# Substitutions in an antibody Fv designed against an acyl carrier protein

The target was an acyl carrier protein from Actinomycetes: MMSAQSTTRQGPPGPDPDDRTDAVTRAEAEARILGEVTELLREVIGEEYVVDMEITMATSFNQDLELESIEFVALADRLRGRYGEAVDFVGLLADMDVDQVINMRVGEVVHFIVDSLPTLAPAGSA

The starting binder was an antibody Fv: VH: QVQLVQSGAEVKKPGASVKVSCKASGYTFLFYFINWMRQAPGQGLEWMGWILPVTGSTKYADKFQGRVTFTLDTSISTAYMELSRLRSDDTAVYYCARSGIFLLNLDYWGQGTLVTVSS VL: DVVMTQSPLSLPVTLGQPASISCRSSQSLLRTNRKNRLHWYLQKPGQSPQLLIYKASNRASGVPDRFSGSGSGTDFTLKISRVEAEDVGVYYCMQDINTVLTFGQGTKLEIK

Backbone model:
């Protein structure tokens, strides 16, 4: 219950519950998708090459993972297979300039997947 | 098998244009740069520029800016290089080569297209 | 543009002997991730160029281990430990530190 302990039962007005719920939902979605992308990356690169590396939203495909273009293509194919055709990396890359493509980070892929998936809105509650 | 297959040799007069094709197979065409190089008889390699199919972005070497145009037909995985206002010193073998999106190391090359510019 | 300077431009070698080719760039090819954006190619007589070494020291697929690359920053070396007849051709270094690619002038290796 909001603020019950922090200002006891008379706590200050908290943030809008929908805003807090949306923020937690987005963060949870990003964490889940990061985990799934990381799993597929390890399969594509080979577990032995990444066993000592933490993969985060800030990890660079080129600079940190030294990912080859064929491995990125393999990753893109696997992600499309897992999430469906809504996850279209042609669309992601087409809006990038060349420096953005060359310096792409895992977090940009994660954000793209989250933004491309149907959001489970409370349409059923309507 | 990655393959880049170029169109055949061309003979042109000064002032004309030439369009060389480069058909790619064996890989995902959209995700690799296509670079164009040329090599005059007895001379070294000269980079002319690149096109990135997924974005349509191009880069032209300064020497060729204003005379060269790169285009694509992605439905048949083909890149084109058109060089206009040809001069006799444009006589060369023209190559296409692909490079990755993270490393432009030109890992596969076409067989080359001889363009001869003579009166 | 980054200027790439090779030496020597002509390299006659006795079969079975080592060969060494130098490539120097007008600016550093070392990225902040400590990777050198320098690549080596061989163009055999009558053929298209083929990739030999990428990122200064990594052999491309199918390249024999008698080829090795070394160097960092602005100075790079391609070595052939024992030259074979099939190694004849012109060797080029090339850089991709930025989006403008440039080649060295080439080094013609031939058997004397």
């Amino acid at each position: 219950m909001m603020s019950a302990q922090s200002t006891t039962r008379q706590g200050p007005p908290g943030p809008d519950p929908d805003d807090r719920t949306d923020a937690v939902t987005r963060a949870e979605a990003e964490a889940r998708i990061l985990g799934e992308v990381t799993e597929l990356l390890r399969e594509v690169i080979g577990e032995e090459y990444v066993v000592d590396m933490e993969i985060t939203m800030a990890t660079s495909f080129n600079q940190d993972l030294e990912l080859e273009s064929i491995e990125f293509v393999a990753l893109a194919d696997r992600l499309r297979g897992r999430y469906g055709e809504a996850v279209d990396f042609v669309g992601l890359l087409a809006d990038m300039d060349v420096d953005q493509v060359i310096n792409m980070r895992v977090g940009e892929v994660v954000h793209f997947i989250v933004d491309s998936l149907p959001t489970l809105a409370p349409a059923g509650s309507a | 098998q990655v393959q880049l297959v170029q169109s055949g040799a061309e003979v042109k007069k000064p002032g004309a244009s030439v369009k060389v094709s480069c058909k790619a197979s064996g890989y995902t065409f959209l995700f690799y740069f296509i670079n164009w190089m040329r090599q005059a008889p007895g001379q070294g390699l000269e980079w002319m520029g690149w096109i990135l199919p997924v974005t349509g972005s191009t880069k032209y070497a300064d020497k060729f800016q204003g005379r060269v145009t790169f285009t694509l037909d992605t439905s048949i995985s083909t890149a084109y290089m058109e060089l206009s206002r040809l001069r006799s010193d444009d006589t060369a073998v023209y190559y296409c080569a692909r490079s990755g999106i993270f490393l432009l190391n030109l890992d596969y090359w076409g067989q080359g297209t001889l363009v001869t510019v003579s009166s | 543009d980054v200027v790439m300077t090779q030496s020597p431009l002509s390299l006659p070698v006795t079969l079975g002997q080592p060969a060494s080719i130098s490539c120097r760039s007008s600016q550093s090819l070392l990225r902040t991730n400590r990777k050198n954006r320098l690549h080596w190619y061989l163009q055999k007589p009558g053929q298209s160029p083929q990739l030999l070494i990428y990122k200064a020291s990594n052999r491309a697929s199918g390249v024999p281990d008698r080829f090795s690359g070394s160097g960092s920053g602005t100075d790079f070396t391609l070595k052939i430990s024992r030259v074979e007849a099939e190694d004849v051709g012109v060797y080029y270094c090339m850089q991709d530190i930025n989006t403008v690619l440039t080649f060295g002038q080439g080094t013609k290796l031939e058997i004397k």

Binder residues are marked HC (heavy chain) or LC (light chain), and all others belong to the target. Numbering runs sequentially along each chain, without an antibody scheme. Every structure and binding outcome here was computed, and none was measured.

## The site

The Fv sat against a mostly helical surface. CDR-H1 and CDR-H2 covered a hydrophobic stretch formed by the target's Val73, Val90, Leu93 and Val98, while CDR-H3 reached toward Phe61, Leu67, Phe72, Val101 and Ile102. The light chain met a polar edge at Gln63 and at Glu66, which formed salt bridges with HC's partner chain through LC Lys35 and LC Lys55.

Each step made one substitution in the running best, initially the starting Fv.

## Step 1: HC V54I

In the prediction, HC V54I seemed to leave affinity lower. HC Val54, in CDR-H2, had rested against Val90 and Leu93. Isoleucine keeps valine's branched, hydrophobic character and adds one carbon, so the loss suggested there was little spare room. The variant gave no reliable structure in which to check this, and valine stayed.

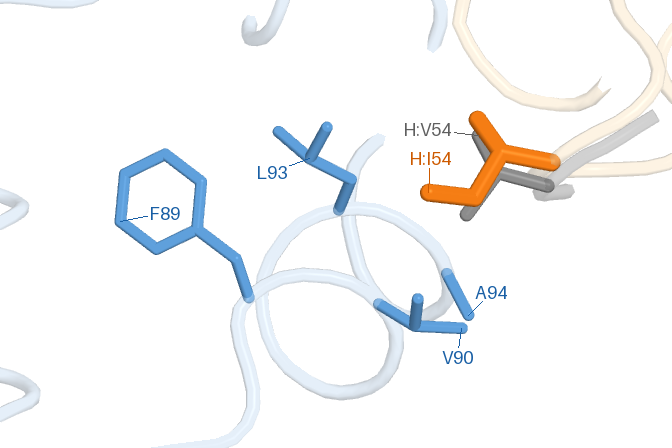
HC V54I beside target Phe89, Val90, Leu93 and Ala94, with the old side chain in gray, the new one in orange and target residues in blue. Each close-up shows one of several predicted models, with close polar atoms joined by dashes; the description keeps to bonds found in a majority of the models.

## Step 2: HC T28L

Swapping in HC T28L was predicted to make a weaker binder. HC Thr28, in CDR-H1, had lain against Val73. Leucine is chemically a reasonable partner for valine, but it is longer than threonine and lacks the hydroxyl. Either difference could have mattered, as its placement was uncertain. Threonine was retained.

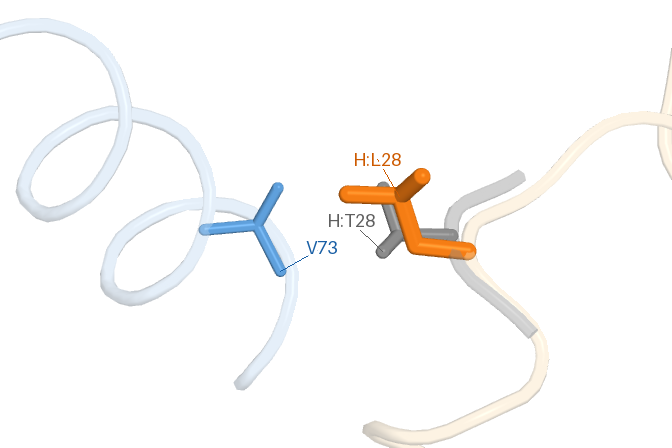
HC T28L next to target Val73.

## Step 3: HC F31L

Engineered into the running best, HC F31L loosened predicted binding and was set aside. The ring of HC Phe31 had spanned Val73, Val90 and Leu93. No dependable model of the variant emerged, but the smaller leucine probably could not cover this patch as a broad, flat ring did.

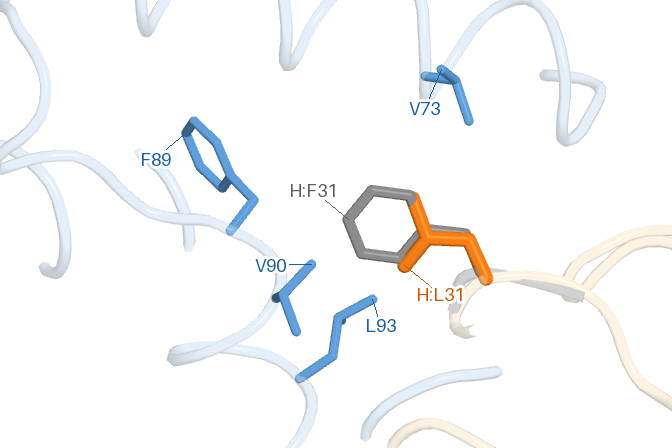
HC F31L among target Val73, Phe89, Val90 and Leu93.

## Step 4: HC F102L

Against the running best, HC F102L was predicted to give a far poorer binder. HC Phe102, in CDR-H3, had nestled among Phe61, Asn62, Leu67, Phe72 and Ile102, with its backbone hydrogen-bonded to Asn62. The variant's contacts could not be established, but leucine presumably underfilled this partly aromatic pocket. Phenylalanine stayed.

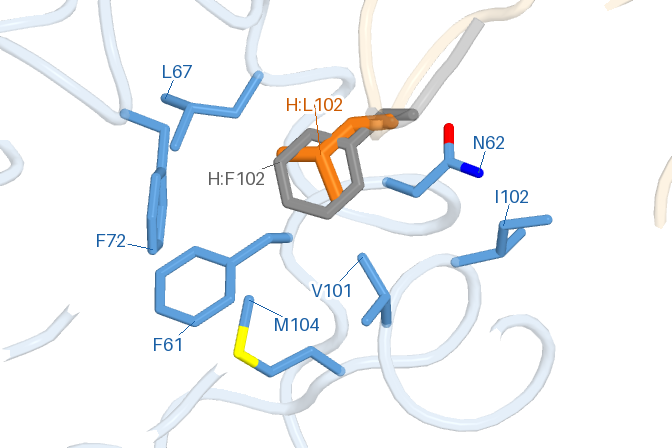
HC F102L with target residues including Phe61, Asn62, Leu67, Phe72 and Ile102.

## Step 5: HC Y32K

HC Y32K appeared to leave computed affinity much lower and was dropped. HC Tyr32, in CDR-H1, had leaned on Ser69 and hydrogen-bonded to the backbone of Ile70. Lysine could not be placed with confidence. Trading a rigid ring for a flexible, charged chain may have cost packing while leaving a charge without a partner.

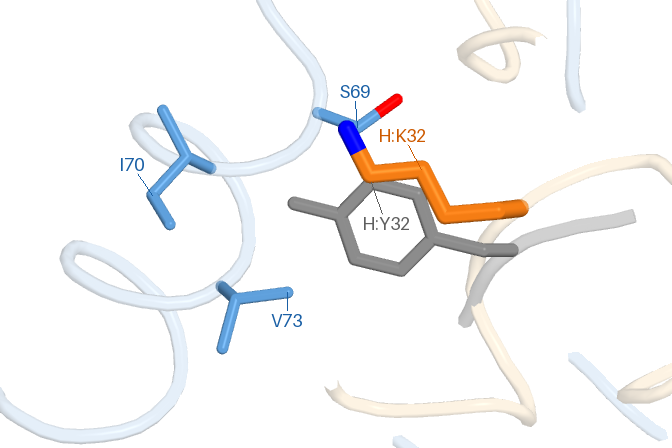
HC Y32K near target Ser69, Ile70 and Val73.

## Step 6: HC Y32R

Swapping in HC Y32R gave a weaker binder in the prediction, though the drop was milder than with lysine. Arginine's flat guanidinium group might have partly imitated the ring against Ser69, but there was no trustworthy structure to support that idea. Tyrosine remained.

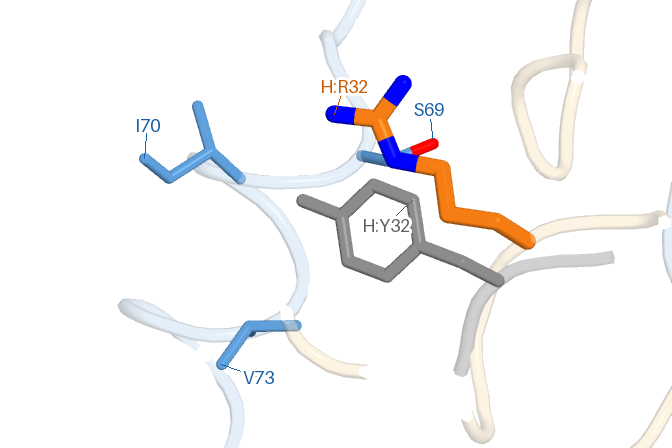
HC Y32R near target Ser69, Ile70 and Val73.

## Step 7: HC T55N

Built into the running best, HC T55N tightened predicted binding. HC Thr55, in CDR-H2, had only grazed Leu93 and Met96. Asparagine settled against Ala94 and formed a hydrogen bond to the backbone of Met96, in a target loop. Its amide reaches farther than threonine's hydroxyl, which likely brought that backbone within range. HC T55N was carried forward.

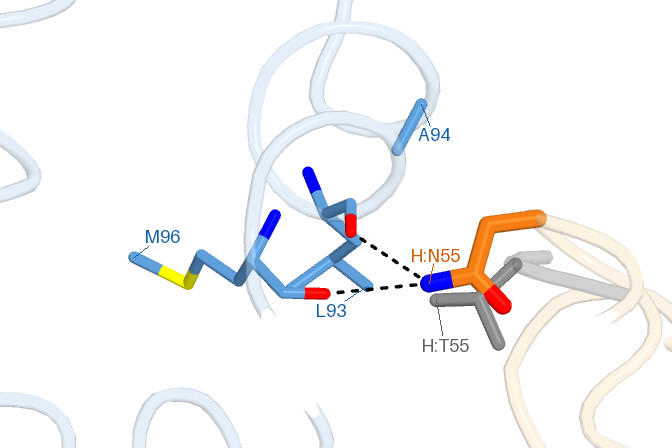
HC T55N beside target Leu93, Ala94 and Met96.

## Step 8: HC V54M

Against the new running best, HC V54M was predicted to make a far poorer binder. It was unclear whether any of valine's packing against Val90 and Leu93 survived. Methionine is hydrophobic too, but longer and more flexible, so the result again pointed to a preference for a compact side chain. Valine was kept.

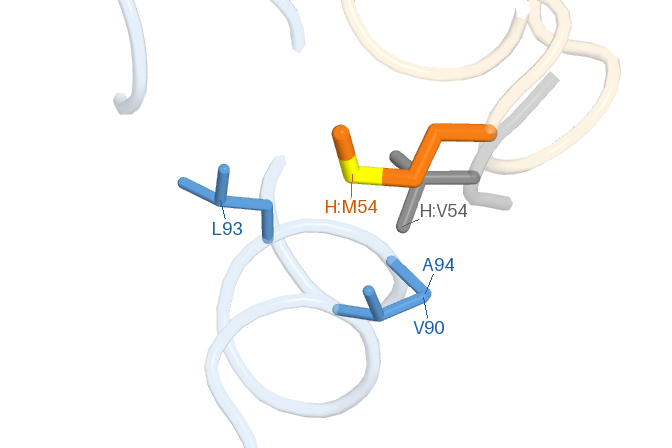
HC V54M beside target Val90, Leu93 and Ala94.

## Step 9: LC N33Q

LC N33Q seemed to leave predicted affinity about where it was. LC Asn33, in CDR-L1, had touched Gln63, whereas the longer glutamine made no consistent contact with the target. Meanwhile, LC Thr32 came to rest on Gln63, and LC Lys55 gained a salt bridge with Glu68. These gains may have offset the loss. The substitution was not adopted.

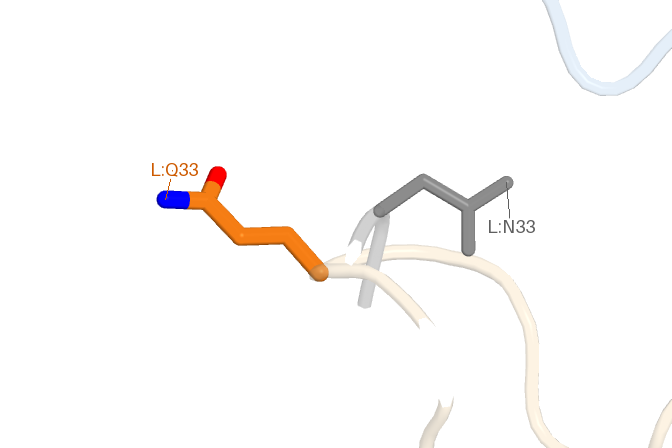
LC N33Q, with the old binder laid onto the new pose and no target residue close enough to draw.

## Step 10: HC F102L

Swapping in HC F102L, now alongside HC Asn55, again left a much weaker predicted binder. As before, the variant could not be modelled reliably. The added hydrogen bond in CDR-H2 apparently could not make up for removing the ring from between Phe61, Leu67 and Phe72, and the running best stood.

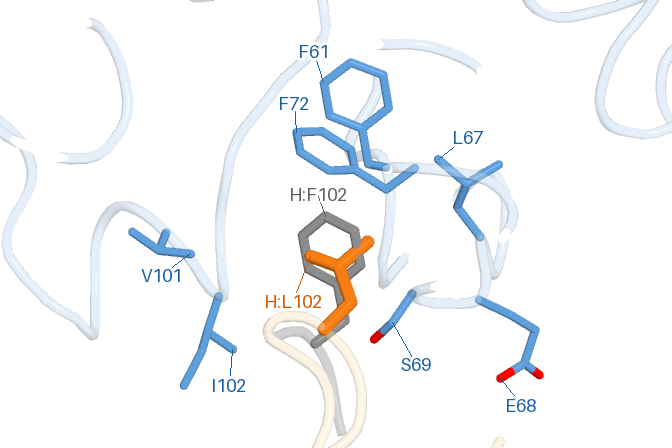
HC F102L with target residues including Phe61, Leu67, Phe72, Val101 and Ile102.

## Step 11: LC T32Y

Introduced into the running best, LC T32Y loosened computed binding and was discarded. LC Thr32, in CDR-L1, had just brushed Gln63, and tyrosine made fuller contact with it. The contacts therefore did not explain the loss, a reminder that touching more of the target does not guarantee a better prediction.

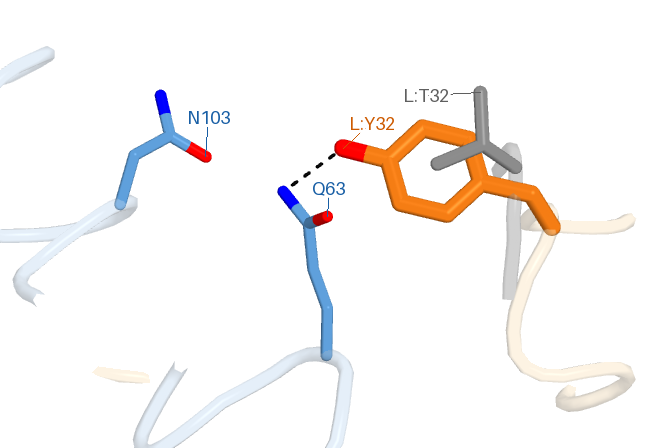
LC T32Y near target Gln63 and Asn103.

## Step 12: HC F31G

Against the running best, HC F31G was predicted to leave a far poorer binder. In this background, HC Phe31 contacted Phe89 as well as Val73, Val90 and Leu93. The variant's structure was uncertain, but glycine has no side chain to cover that patch and may also have made the loop more mobile. The milder loss with leucine in step 3 fitted a need for hydrophobic bulk. Phenylalanine was retained.

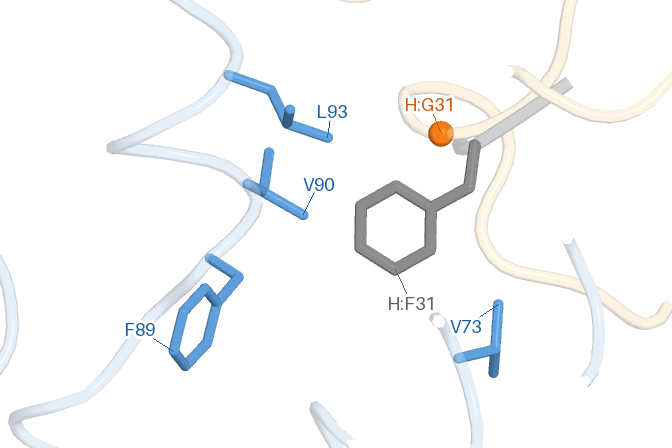
HC F31G among target Val73, Phe89, Val90 and Leu93.

## Step 13: HC V54I

Tried next to HC Asn55, HC V54I appeared to leave predicted affinity far lower. Isoleucine kept valine's contact with Leu93 but lost the one with Val90, so the larger residue apparently sat less well. The contacts did not show why the penalty exceeded that in step 1. Valine stayed again.

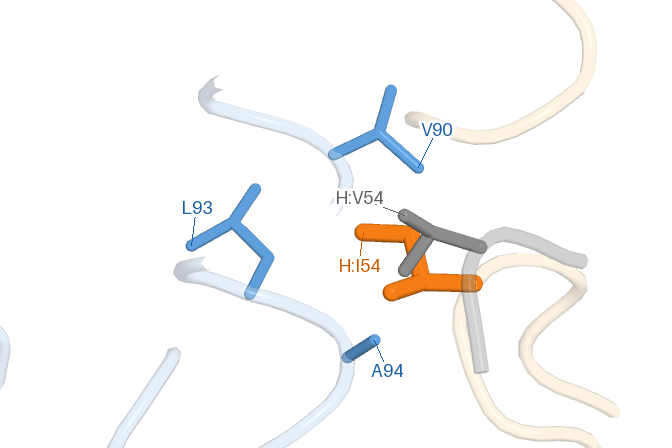
HC V54I beside target Val90, Leu93 and Ala94.

## Step 14: HC S57E

Swapping in HC S57E was predicted to make a much stronger binder. HC Ser57, in CDR-H2, had scarcely reached Val98. Glutamate lay against that residue and hydrogen-bonded to its backbone, and HC Leu52 also closed in on Val98.

No salt bridge appeared, so the benefit probably came from reach and fit. Glutamate's methylene groups can cover a hydrophobic side chain while its carboxylate accepts a hydrogen bond from a backbone NH. HC S57E joined HC T55N in the running best.

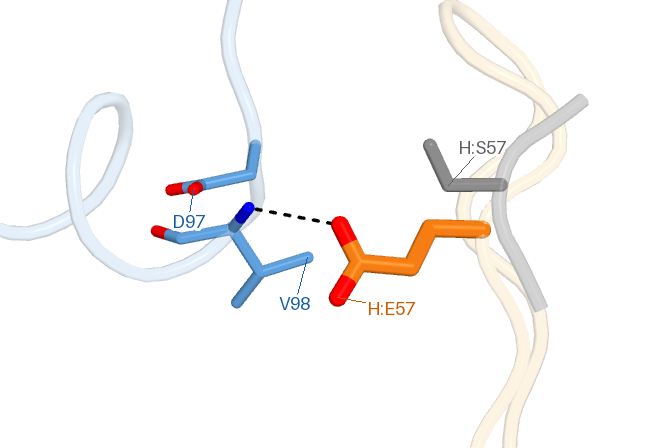
HC S57E beside target Asp97 and Val98.

## Step 15: HC Y32F

Engineered into the running best, HC Y32F roughly preserved predicted binding. Phenylalanine still leaned on Ser69 but, lacking the hydroxyl, lost the hydrogen bond to the Ile70 backbone. Elsewhere, HC Glu57 picked up a contact with Asp97, which may have compensated a little. Taken with the lysine and arginine results, this suggested that the ring mattered more than its hydroxyl. The running best kept tyrosine.

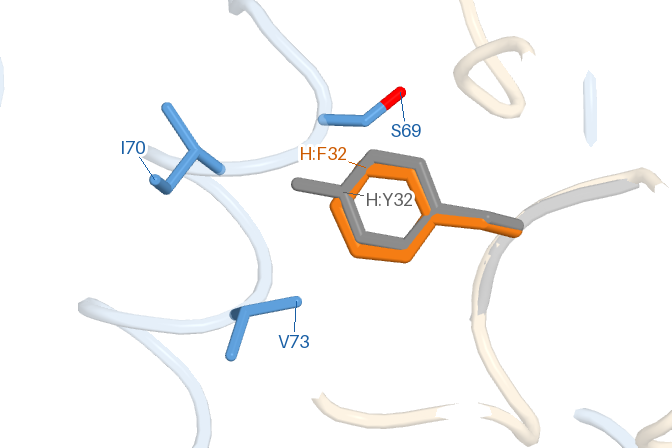
HC Y32F near target Ser69, Ile70 and Val73.

## Step 16: LC R31F

Against the running best, LC R31F was predicted to give a better binder. LC Arg31, in CDR-L1, had made only glancing contact with Gln63, while phenylalanine packed against it. The salt bridge between LC Lys55 and Glu66, seen in the starting design, also returned. A rigid ring plausibly offered Gln63 a steadier surface than the flexible arginine had. The substitution was kept.

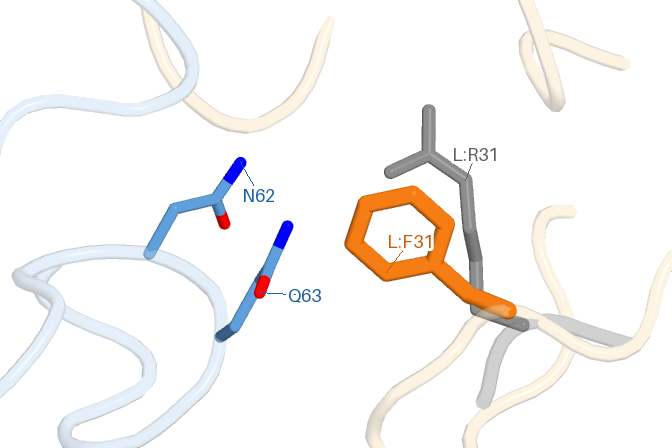
LC R31F beside target Asn62 and Gln63.

## The resulting design

The overall best carried HC T55N + HC S57E + LC R31F. Its interface was modelled with confidence, and it was predicted to bind far better than the starting Fv.

Its sequence was: VH: QVQLVQSGAEVKKPGASVKVSCKASGYTFLFYFINWMRQAPGQGLEWMGWILPVNGETKYADKFQGRVTFTLDTSISTAYMELSRLRSDDTAVYYCARSGIFLLNLDYWGQGTLVTVSS VL: DVVMTQSPLSLPVTLGQPASISCRSSQSLLFTNRKNRLHWYLQKPGQSPQLLIYKASNRASGVPDRFSGSGSGTDFTLKISRVEAEDVGVYYCMQDINTVLTFGQGTKLEIK

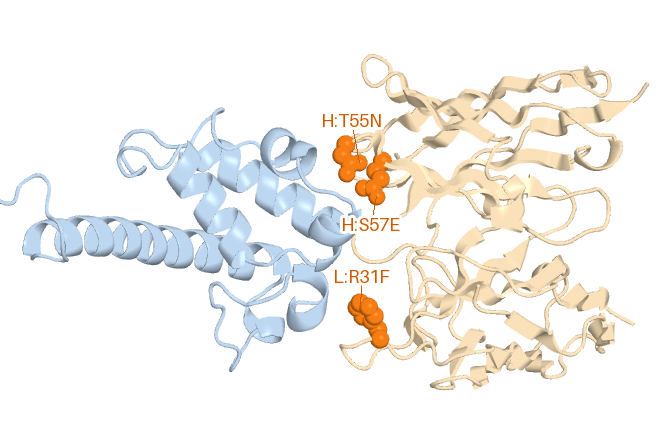
The whole final complex, with the target in pale blue, the binder in pale orange and the side chains of HC T55N + HC S57E + LC R31F as orange spheres.

## What this target wants from a binder

The predictions favored an aromatic core: HC Phe102 in the pocket around Phe61, Leu67 and Phe72, HC Phe31 across Val73, Phe89, Val90 and Leu93, and tyrosine or phenylalanine at HC position 32 against Ser69. At HC position 54, compact valine suited Val90 and Leu93 better than either larger residue tried.

Around that core, they favored polar side chains long enough to reach the target's backbone, with HC Asn55 bonding to Met96 and HC Glu57 to Val98. On the light chain, they preferred LC Phe31 against Gln63. LC Lys35 and LC Lys55 paired with Glu66, though neither was varied.

The predictions disfavored shrinking either heavy-chain phenylalanine in the core, placing a positive charge at HC position 32 and enlarging HC Val54. Extra bulk also fared poorly as leucine at HC position 28 and tyrosine at LC position 32, so a larger side chain seemed to help only where it fitted the local surface.